# Mutations in an antibody Fv against a BolA family transcriptional regulator

The target is a BolA family transcriptional regulator: MSETRIAAIRQRLTDALEPSYLEVIDESHLHVGHPGAKDGKGHFRVVISSKQFKGLRPIAQHRLVYDAVADLLETDVHALSIEVR

The starting Fv, with VH and VL each numbered sequentially, is: VH: EVQLVQSGAEVKKPGSSVKVSCKASGGSFRFYFFSWVRQAPGQGLEWMGVILEFDKITNYAQKFQGRVTITADESTSTAYMELSSLRSEDTAVYYCARDKNKGAWLDYWGQGTLVTVSS VL: NFMLTQPHSVSESPGKTVTISCTRSSGKNLKPSDQWYQQRPGSAPTTVIYEKKQKPSGVPDRFSGSIDSSSNSASLTISGLKTEDEADYYCQSYDFIEDVTVFGGGTKLTVL

The two are predicted to dock like this:
């Protein structure tokens, strides 16, 4: 199920942001603990570069990423760390 | 059913600080942005700043830079705005609003909190 | 930084159409976003238009939004005016470069 969630995140980011670099990492194993794991959602890290980020401040870059995956944030994602390159 | 419920009205002296709370219910809190907007009596809406709750990333309007602090506590689903060095011109209704995605659309608003700064 | 300019007030008769303008003072944002809010006295604002032309559930069809890129402006049009439309209306844009939200000064709509 991790592979399906990774694929879904990748697809949304690809469609919305046309990234020049994209890596989606399941980090659920690094957050072993009771709160996050109990809702059945995963912990993911996104490493991404896109022309659409050029000139934007960090919070605006985060707005673009969150918008692209908004439906998944409600169902499949507990935590999402974002690294813009 | 998303609701934003703010703390009650406050009367403050010049030079003091105020901290207004905004509790969210009936929806998710974690991945949303929360903006604070004020409205002085008879005046228009003035944006103060925004927080992305999960990452604790903030941005403030230049006018308020250095006086405003916006924070959030996920465990209580509550956002906070603190304004320091209050002046009579800071008398206003202070709103919190849920701030959506790339458009910065304020889709749900709190009921507002009147802060009166008596000179 | 830019400003949004709205007329201070507009008035029109029930059943007629009114258009409220919102003009940006300078600079084009990379990805502009425009919202319109209605505020009745004593109440918090509510959305009537988001993302230029979109309407939240429950907003009547007689409300519409439009953009004029050549004049760097947005407009809210209310057709078939009703007395319940009497309110203050604010446009709002987001500056993606500066990462700031900007409101227009507000327009008082009177339905006579």

All structures and binding effects described here are computed, not measured.

## VH R30S/F31V

VH Arg30 hydrogen-bonds to the side chain and backbone of target His78, while VH Phe31 covers target Tyr66, Leu73, Val77, His78 and Ala79. Shrinking both is expected to help, and this variant becomes the template for further mutation. VH Val31 keeps the same partners, VH Ser30 meets target Ala79, and VH Ser28 gains a hydrogen bond to target Lys41. Smaller side chains may let CDR-H1 settle more easily, though neither mutation is tested alone.

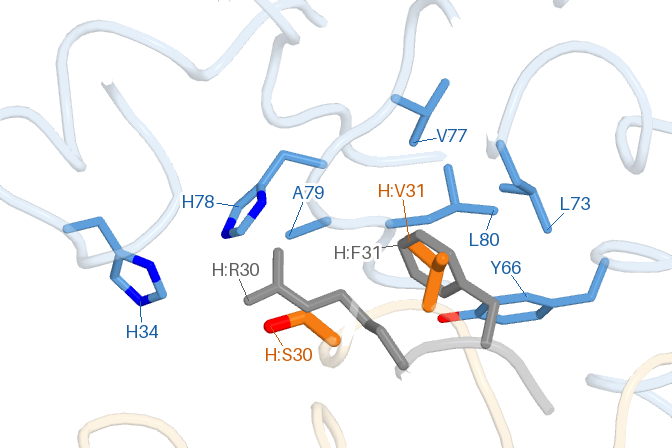
VH R30S/F31V near target Tyr66, Leu73, His78 and Ala79, with old side chains gray, new ones orange and target residues blue. Each close-up shows one of several predicted models, with close polar atoms joined by dashes; the text goes by what most predictions agree on, which may be fewer bonds.

## VH F33Y/K102A

VH Phe33 lies against target Ile59, His62, Arg63 and Tyr66, and VH Lys102 in CDR-H3 forms a salt bridge with target Asp67. The variant scores far below the template. VH Tyr33 hydrogen-bonds to the backbone of target Arg63 but leaves His62 and Tyr66, while VH Ala102 cannot form the bridge. Either loss could be responsible.

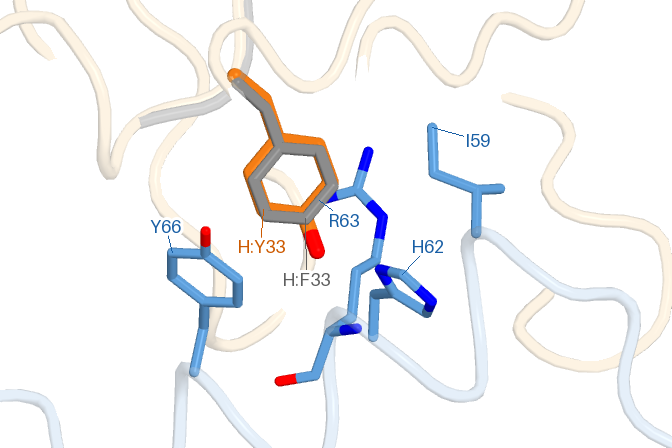
VH F33Y beside target Ile59, His62, Arg63 and Tyr66.

## VH V31I/K102A

VH Val31 occupies the patch around target Leu73, and VH Lys102 pairs with target Asp67. The predicted effect is neutral, so the template stays. VH Ile31 loses target Tyr66 and Ala79, while VH Ala102 keeps a backbone hydrogen bond to Asp67. The salt bridge thus appears dispensable, which points to F33Y as the likely problem in the preceding variant.

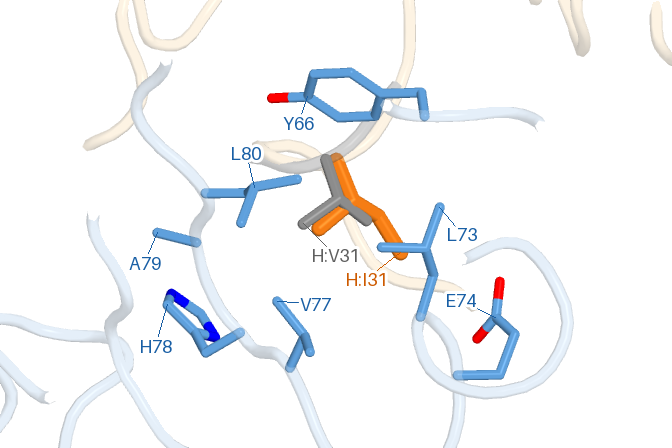
VH V31I among target Tyr66, Leu73, Val77, His78 and Ala79.

## VH K102R/A104W

In CDR-H3, VH Lys102 engages target Asp67 and VH Ala104 only grazes target Arg63. Enlarging both is expected to hurt. VH Trp104 now rests on Arg63, but VH Arg102 almost loses Asp67. The bulky indole may displace the loop at a cost that its new contact does not repay.

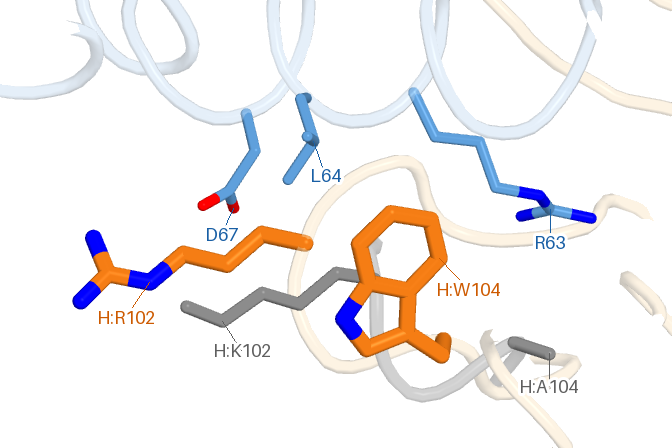
VH K102R/A104W near target Arg63, Leu64 and Asp67, with the old binder superimposed on the new pose.

## VH L52P/A104E

VH Leu52 in CDR-H2 sits against target His62 and Tyr66, and VH Ala104 lies at the edge of target Arg63. The predicted effect is strongly negative. VH Pro52 reaches only target Ile59, and VH Glu104 finds no stable partner. Proline probably uncovers the two target rings and may also distort the loop backbone.

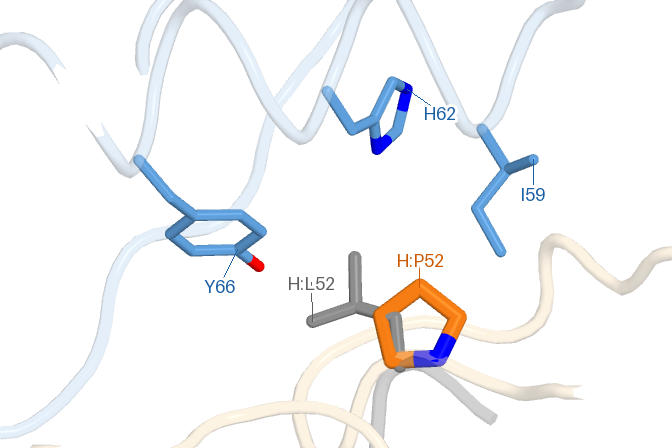
VH L52P with target Ile59, His62 and Tyr66.

## VH D99E and VL D99M

VH Asp99 forms a salt bridge with target Arg63, while VL Asp99 in CDR-L3 touches target Arg57 and Ile59. This pair of mutations scores far below the template. VH Glu99 keeps the bridge and VL Met99 adds target Ala60, so their contacts do not explain the drop. Removing a negative charge near two target arginines is one possible cause, and crowding by the longer glutamate is another.

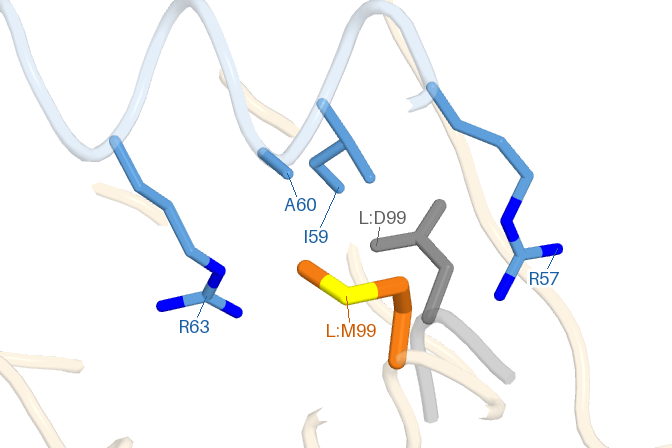
VL D99M near target Arg57, Ile59, Ala60 and Arg63.

## VH S30F and VL Y94N

VH Ser30 touches target Ala79, and VL Tyr94 leans on target Arg63. The variant scores level with the template and is not retained. VH Phe30 reaches target His34 and His78, while VL Asn94 leaves the interface and VL Ile97 gains target Leu56 and Arg57. These gains and losses may cancel.

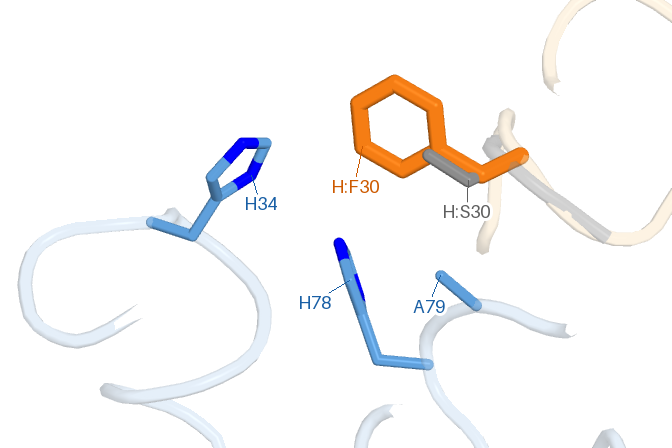
VH S30F beside target His34, His78 and Ala79.

## VH F54N/G103K

VH Phe54 lies across target His43 and the strand residues Ala79, Leu80 and Ser81, whereas VH Gly103 has no lasting target contact. The predicted effect is positive, and both mutations enter the template. VH Asn54 hydrogen-bonds to the backbone of target Leu80, and neighboring VH Asp55 to that of target Ile82. An exposed strand backbone plausibly suits polar partners better than a phenyl ring. VH Lys103 remains off the target, but VL Phe96 gains target Leu56 and Leu64, so an indirect contribution is possible.

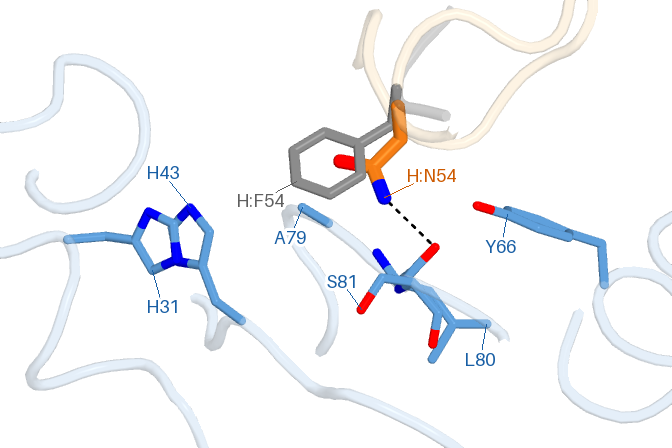
VH F54N near target His43, Ala79, Leu80 and Ser81.

## VH F33L/K102N

VH Phe33 spans the target helix from Ile59 to Tyr66, and VH Lys102 contacts target Leu64 and Asp67. These mutations are expected to hurt. VH Leu33 no longer reaches target His62 or Tyr66, and VH Asn102 replaces the Asp67 salt bridge with a hydrogen bond. Since alanine is tolerated at VH position 102 in an earlier variant, the missing ring is the likelier cause.

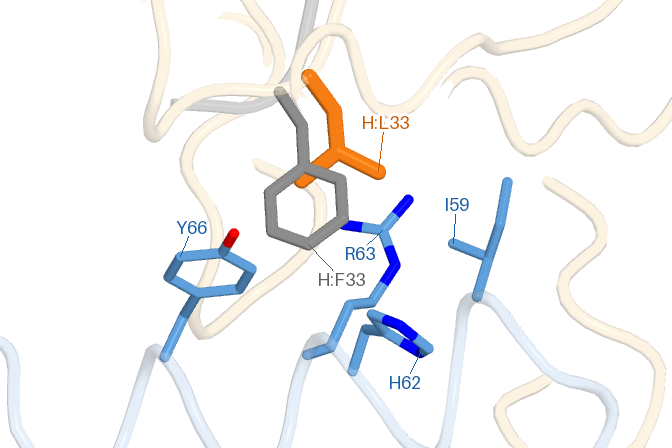
VH F33L against target Ile59, His62, Arg63 and Tyr66.

## VH Y32L/K102R

VH Tyr32 hydrogen-bonds to target Glu74, while VH Lys102 touches target Leu64 and pairs with Asp67. The variant scores below the template. VH Arg102 preserves the salt bridge, but VH Leu32 has no steady partner, and VH Asn54 loses its bond to target Leu80. The absent tyrosine hydroxyl may matter, although arginine could share the blame.

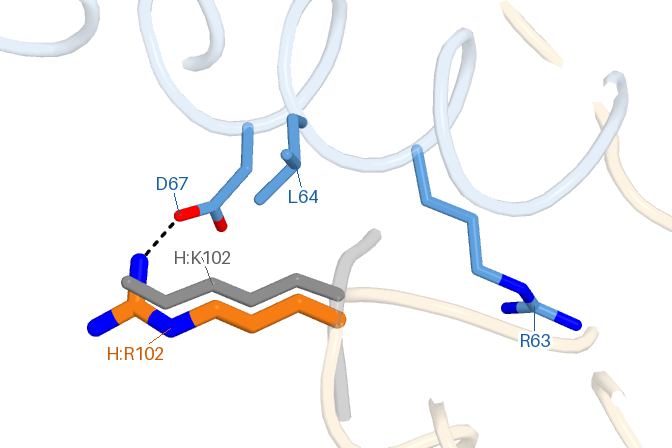
VH K102R with target Arg63, Leu64 and Asp67.

## VH S28K/V50A

VH Ser28 hydrogen-bonds to target Lys41, and VH Val50 presses against target Ile59. The combination is expected to hurt considerably. VH Lys28 turns to target Leu73, and VH Ala50 scarcely reaches Ile59. Repulsion between the two lysines and thinner hydrophobic cover of Ile59 are both plausible costs.

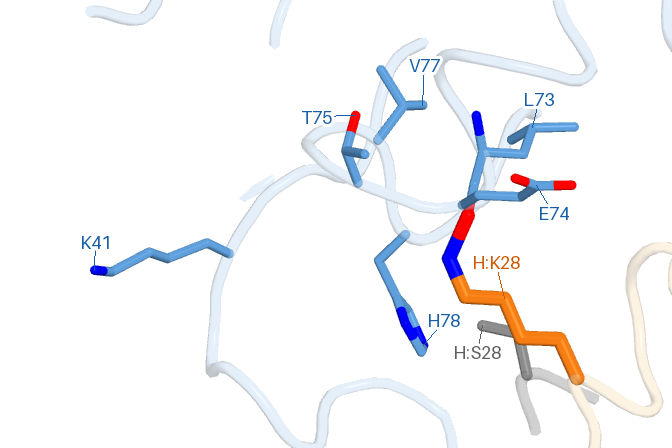
VH S28K near target Lys41, Leu73 and Glu74.

## VH F33Y/I57L

VH Phe33 contacts target Ile59, His62, Arg63 and Tyr66, and VH Ile57 covers Pro58, Ile59 and His62 on the same target helix. The predicted effect is negative. VH Leu57 retains its partners, whereas VH Tyr33 again trades His62 and Tyr66 for hydrogen bonding to the target backbone. Accommodating the hydroxyl probably pulls the ring out of its preferred position.

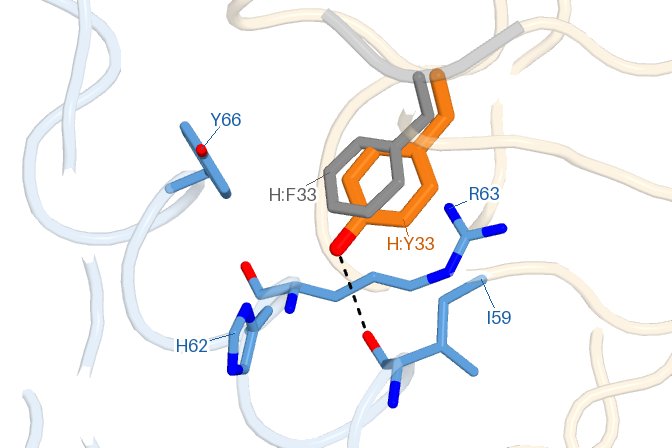
VH F33Y alongside target Ile59, His62, Arg63 and Tyr66.

## VH F33V/N101P

VH Phe33 rests on the target helix around Arg63, a residue that also hydrogen-bonds to the backbone of VH Asn101. This variant scores below the template. VH Val33 only brushes Arg63, and VH Pro101 touches target Arg63 and Tyr66 without the hydrogen bond. Valine seems too short to replace the ring, and proline may additionally constrain CDR-H3.

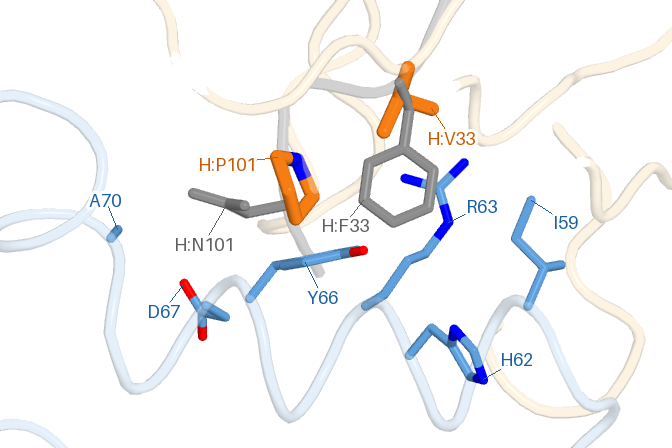
VH F33V/N101P near target Ile59, His62, Arg63 and Tyr66.

## VH F29S and VL Y94S

VH Phe29 makes no stable target contact, while VL Tyr94 both touches and hydrogen-bonds to target Arg63. The double serine variant scores above the template and replaces it. VL Ser94 leaves the interface, and VH Ser29 gains a hydrogen bond to target Glu74. Nearby, VH Ser30 bonds to target His78, and VH Tyr32 takes over target Tyr66 and Leu73 from VH Val31. A rearranged CDR-H1 is the likely benefit, although the two mutations are not separated.

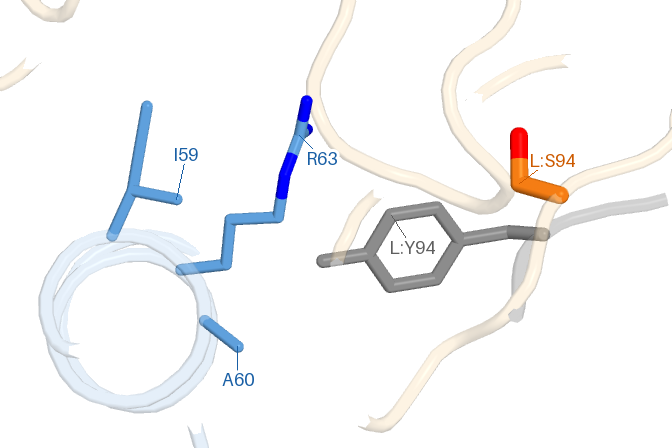
VL Y94S near target Ile59, Ala60 and Arg63.

## VH D99Y/N101Q

VH Asp99 and VH Asn101 hold target Arg63 through a salt bridge and hydrogen bonds, respectively. Replacing both has a strongly negative predicted effect. VH Tyr99 hardly meets Arg63, VH Gln101 shifts to target Tyr66, and CDR-H1 loses its bonds to target Glu74 and His78. The arginine probably needs the charge and close polar fit of the original pair.

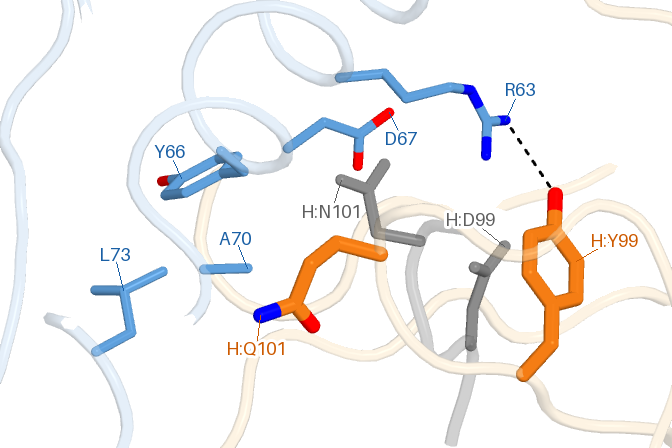
VH D99Y/N101Q around target Arg63, Tyr66 and Asp67.

## VH Y32P/N101V

VH Tyr32 lies against target Tyr66, Leu73 and His78 and bonds to the backbone of Val77 and His78, while VH Asn101 bonds to target Arg63. The variant scores far below the template. VH Pro32 retains only Tyr66. VH Val101 touches more of the helix but can hydrogen-bond only through its backbone. Added nonpolar contact apparently cannot offset the lost ring and hydrogen bonds.

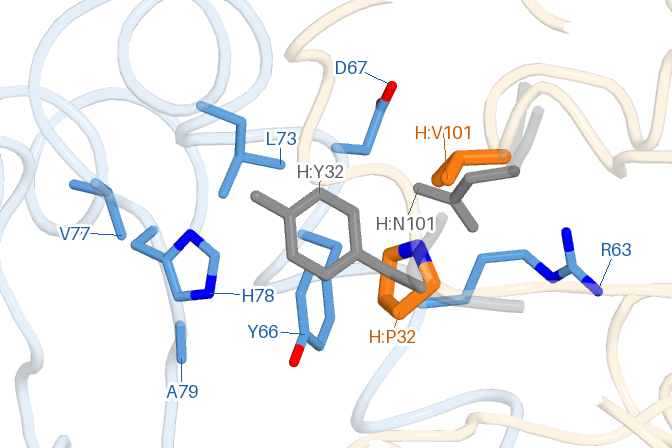
VH Y32P/N101V with target Arg63, Tyr66, Leu73, Val77 and His78.

## VH Y32I/N101G

VH Tyr32 reaches from target Tyr66 to His78, and VH Asn101 engages target Arg63. Mutating them to isoleucine and glycine is expected to hurt. VH Ile32 contacts only Tyr66, and VH Gly101 nearly loses Arg63. The likely reason is that neither replacement can make side-chain hydrogen bonds, and glycine may also loosen the loop.

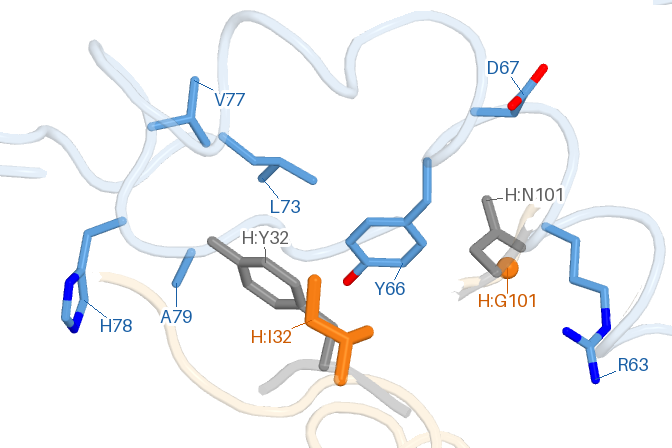
VH Y32I/N101G beside target Arg63, Tyr66, Leu73 and His78.

## VH Y32V/D99Q

VH Tyr32 bonds to the target loop at Val77 and His78, and VH Asp99 pairs with target Arg63. The predicted effect is negative, leaving the template unchanged. VH Val32 loses steady contact, while VH Gln99 keeps a hydrogen bond to Arg63 but no salt bridge. Both the shorter reach and the missing charge probably contribute.

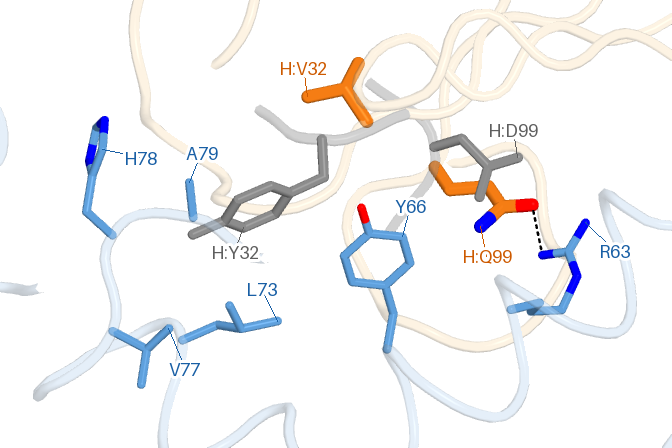
VH Y32V/D99Q near target Arg63, Tyr66, Val77 and His78.

## VH F29S/R30S/F31V/F54N/G103K and VL Y94S

The best design combines these six mutations, scores far above the starting Fv and has a confidently predicted interface.

Its sequence is: VH: EVQLVQSGAEVKKPGSSVKVSCKASGGSSSVYFFSWVRQAPGQGLEWMGVILENDKITNYAQKFQGRVTITADESTSTAYMELSSLRSEDTAVYYCARDKNKKAWLDYWGQGTLVTVSS VL: NFMLTQPHSVSESPGKTVTISCTRSSGKNLKPSDQWYQQRPGSAPTTVIYEKKQKPSGVPDRFSGSIDSSSNSASLTISGLKTEDEADYYCQSSDFIEDVTVFGGGTKLTVL

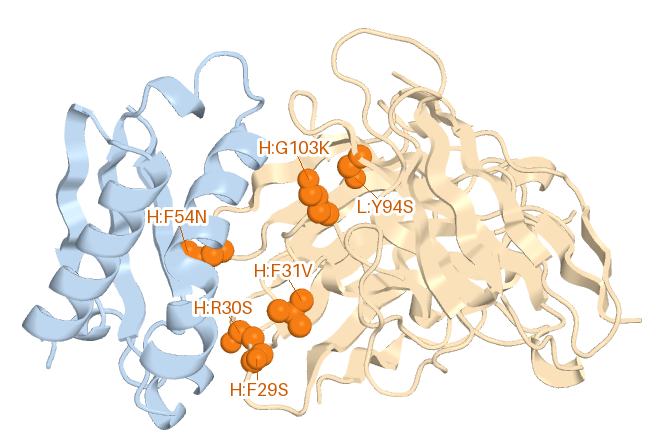
The final complex, with the target pale blue, the binder pale orange and side chains that differ from the start as orange spheres.

## What the predictions favor

The predictions favor a binder that covers the target helix from Pro58 to Tyr66 with hydrophobic side chains and surrounds its Arg63 with polar ones. VH Phe33, Val50, Leu52 and Ile57 supply the cover, and every variant with tyrosine, leucine or valine at VH position 33 scores lower. Target Arg63 appears best served by the short acids VH Asp99 and VL Asp99 together with VH Asn101. VL Ile97 and Glu98 extend the interface to target Leu56 and Arg57.

Around target Leu73 to His78, the favored arrangement is VH Tyr32, offering both a ring and a hydroxyl, with small polar residues at VH positions 28 to 30. Along the target strand, VH Asn54 and Asp55 provide partners for the backbone of Leu80 and Ile82. The VH Lys102 salt bridge and the VL Tyr94 ring seem optional.

Because the mutations come in pairs, individual liabilities remain inferences. The predictions argue against proline at VH positions 32, 52 and 101, trimming the hydrophobic cover, placing a positive charge beside target Lys41, and removing the acidic partners of target Arg63.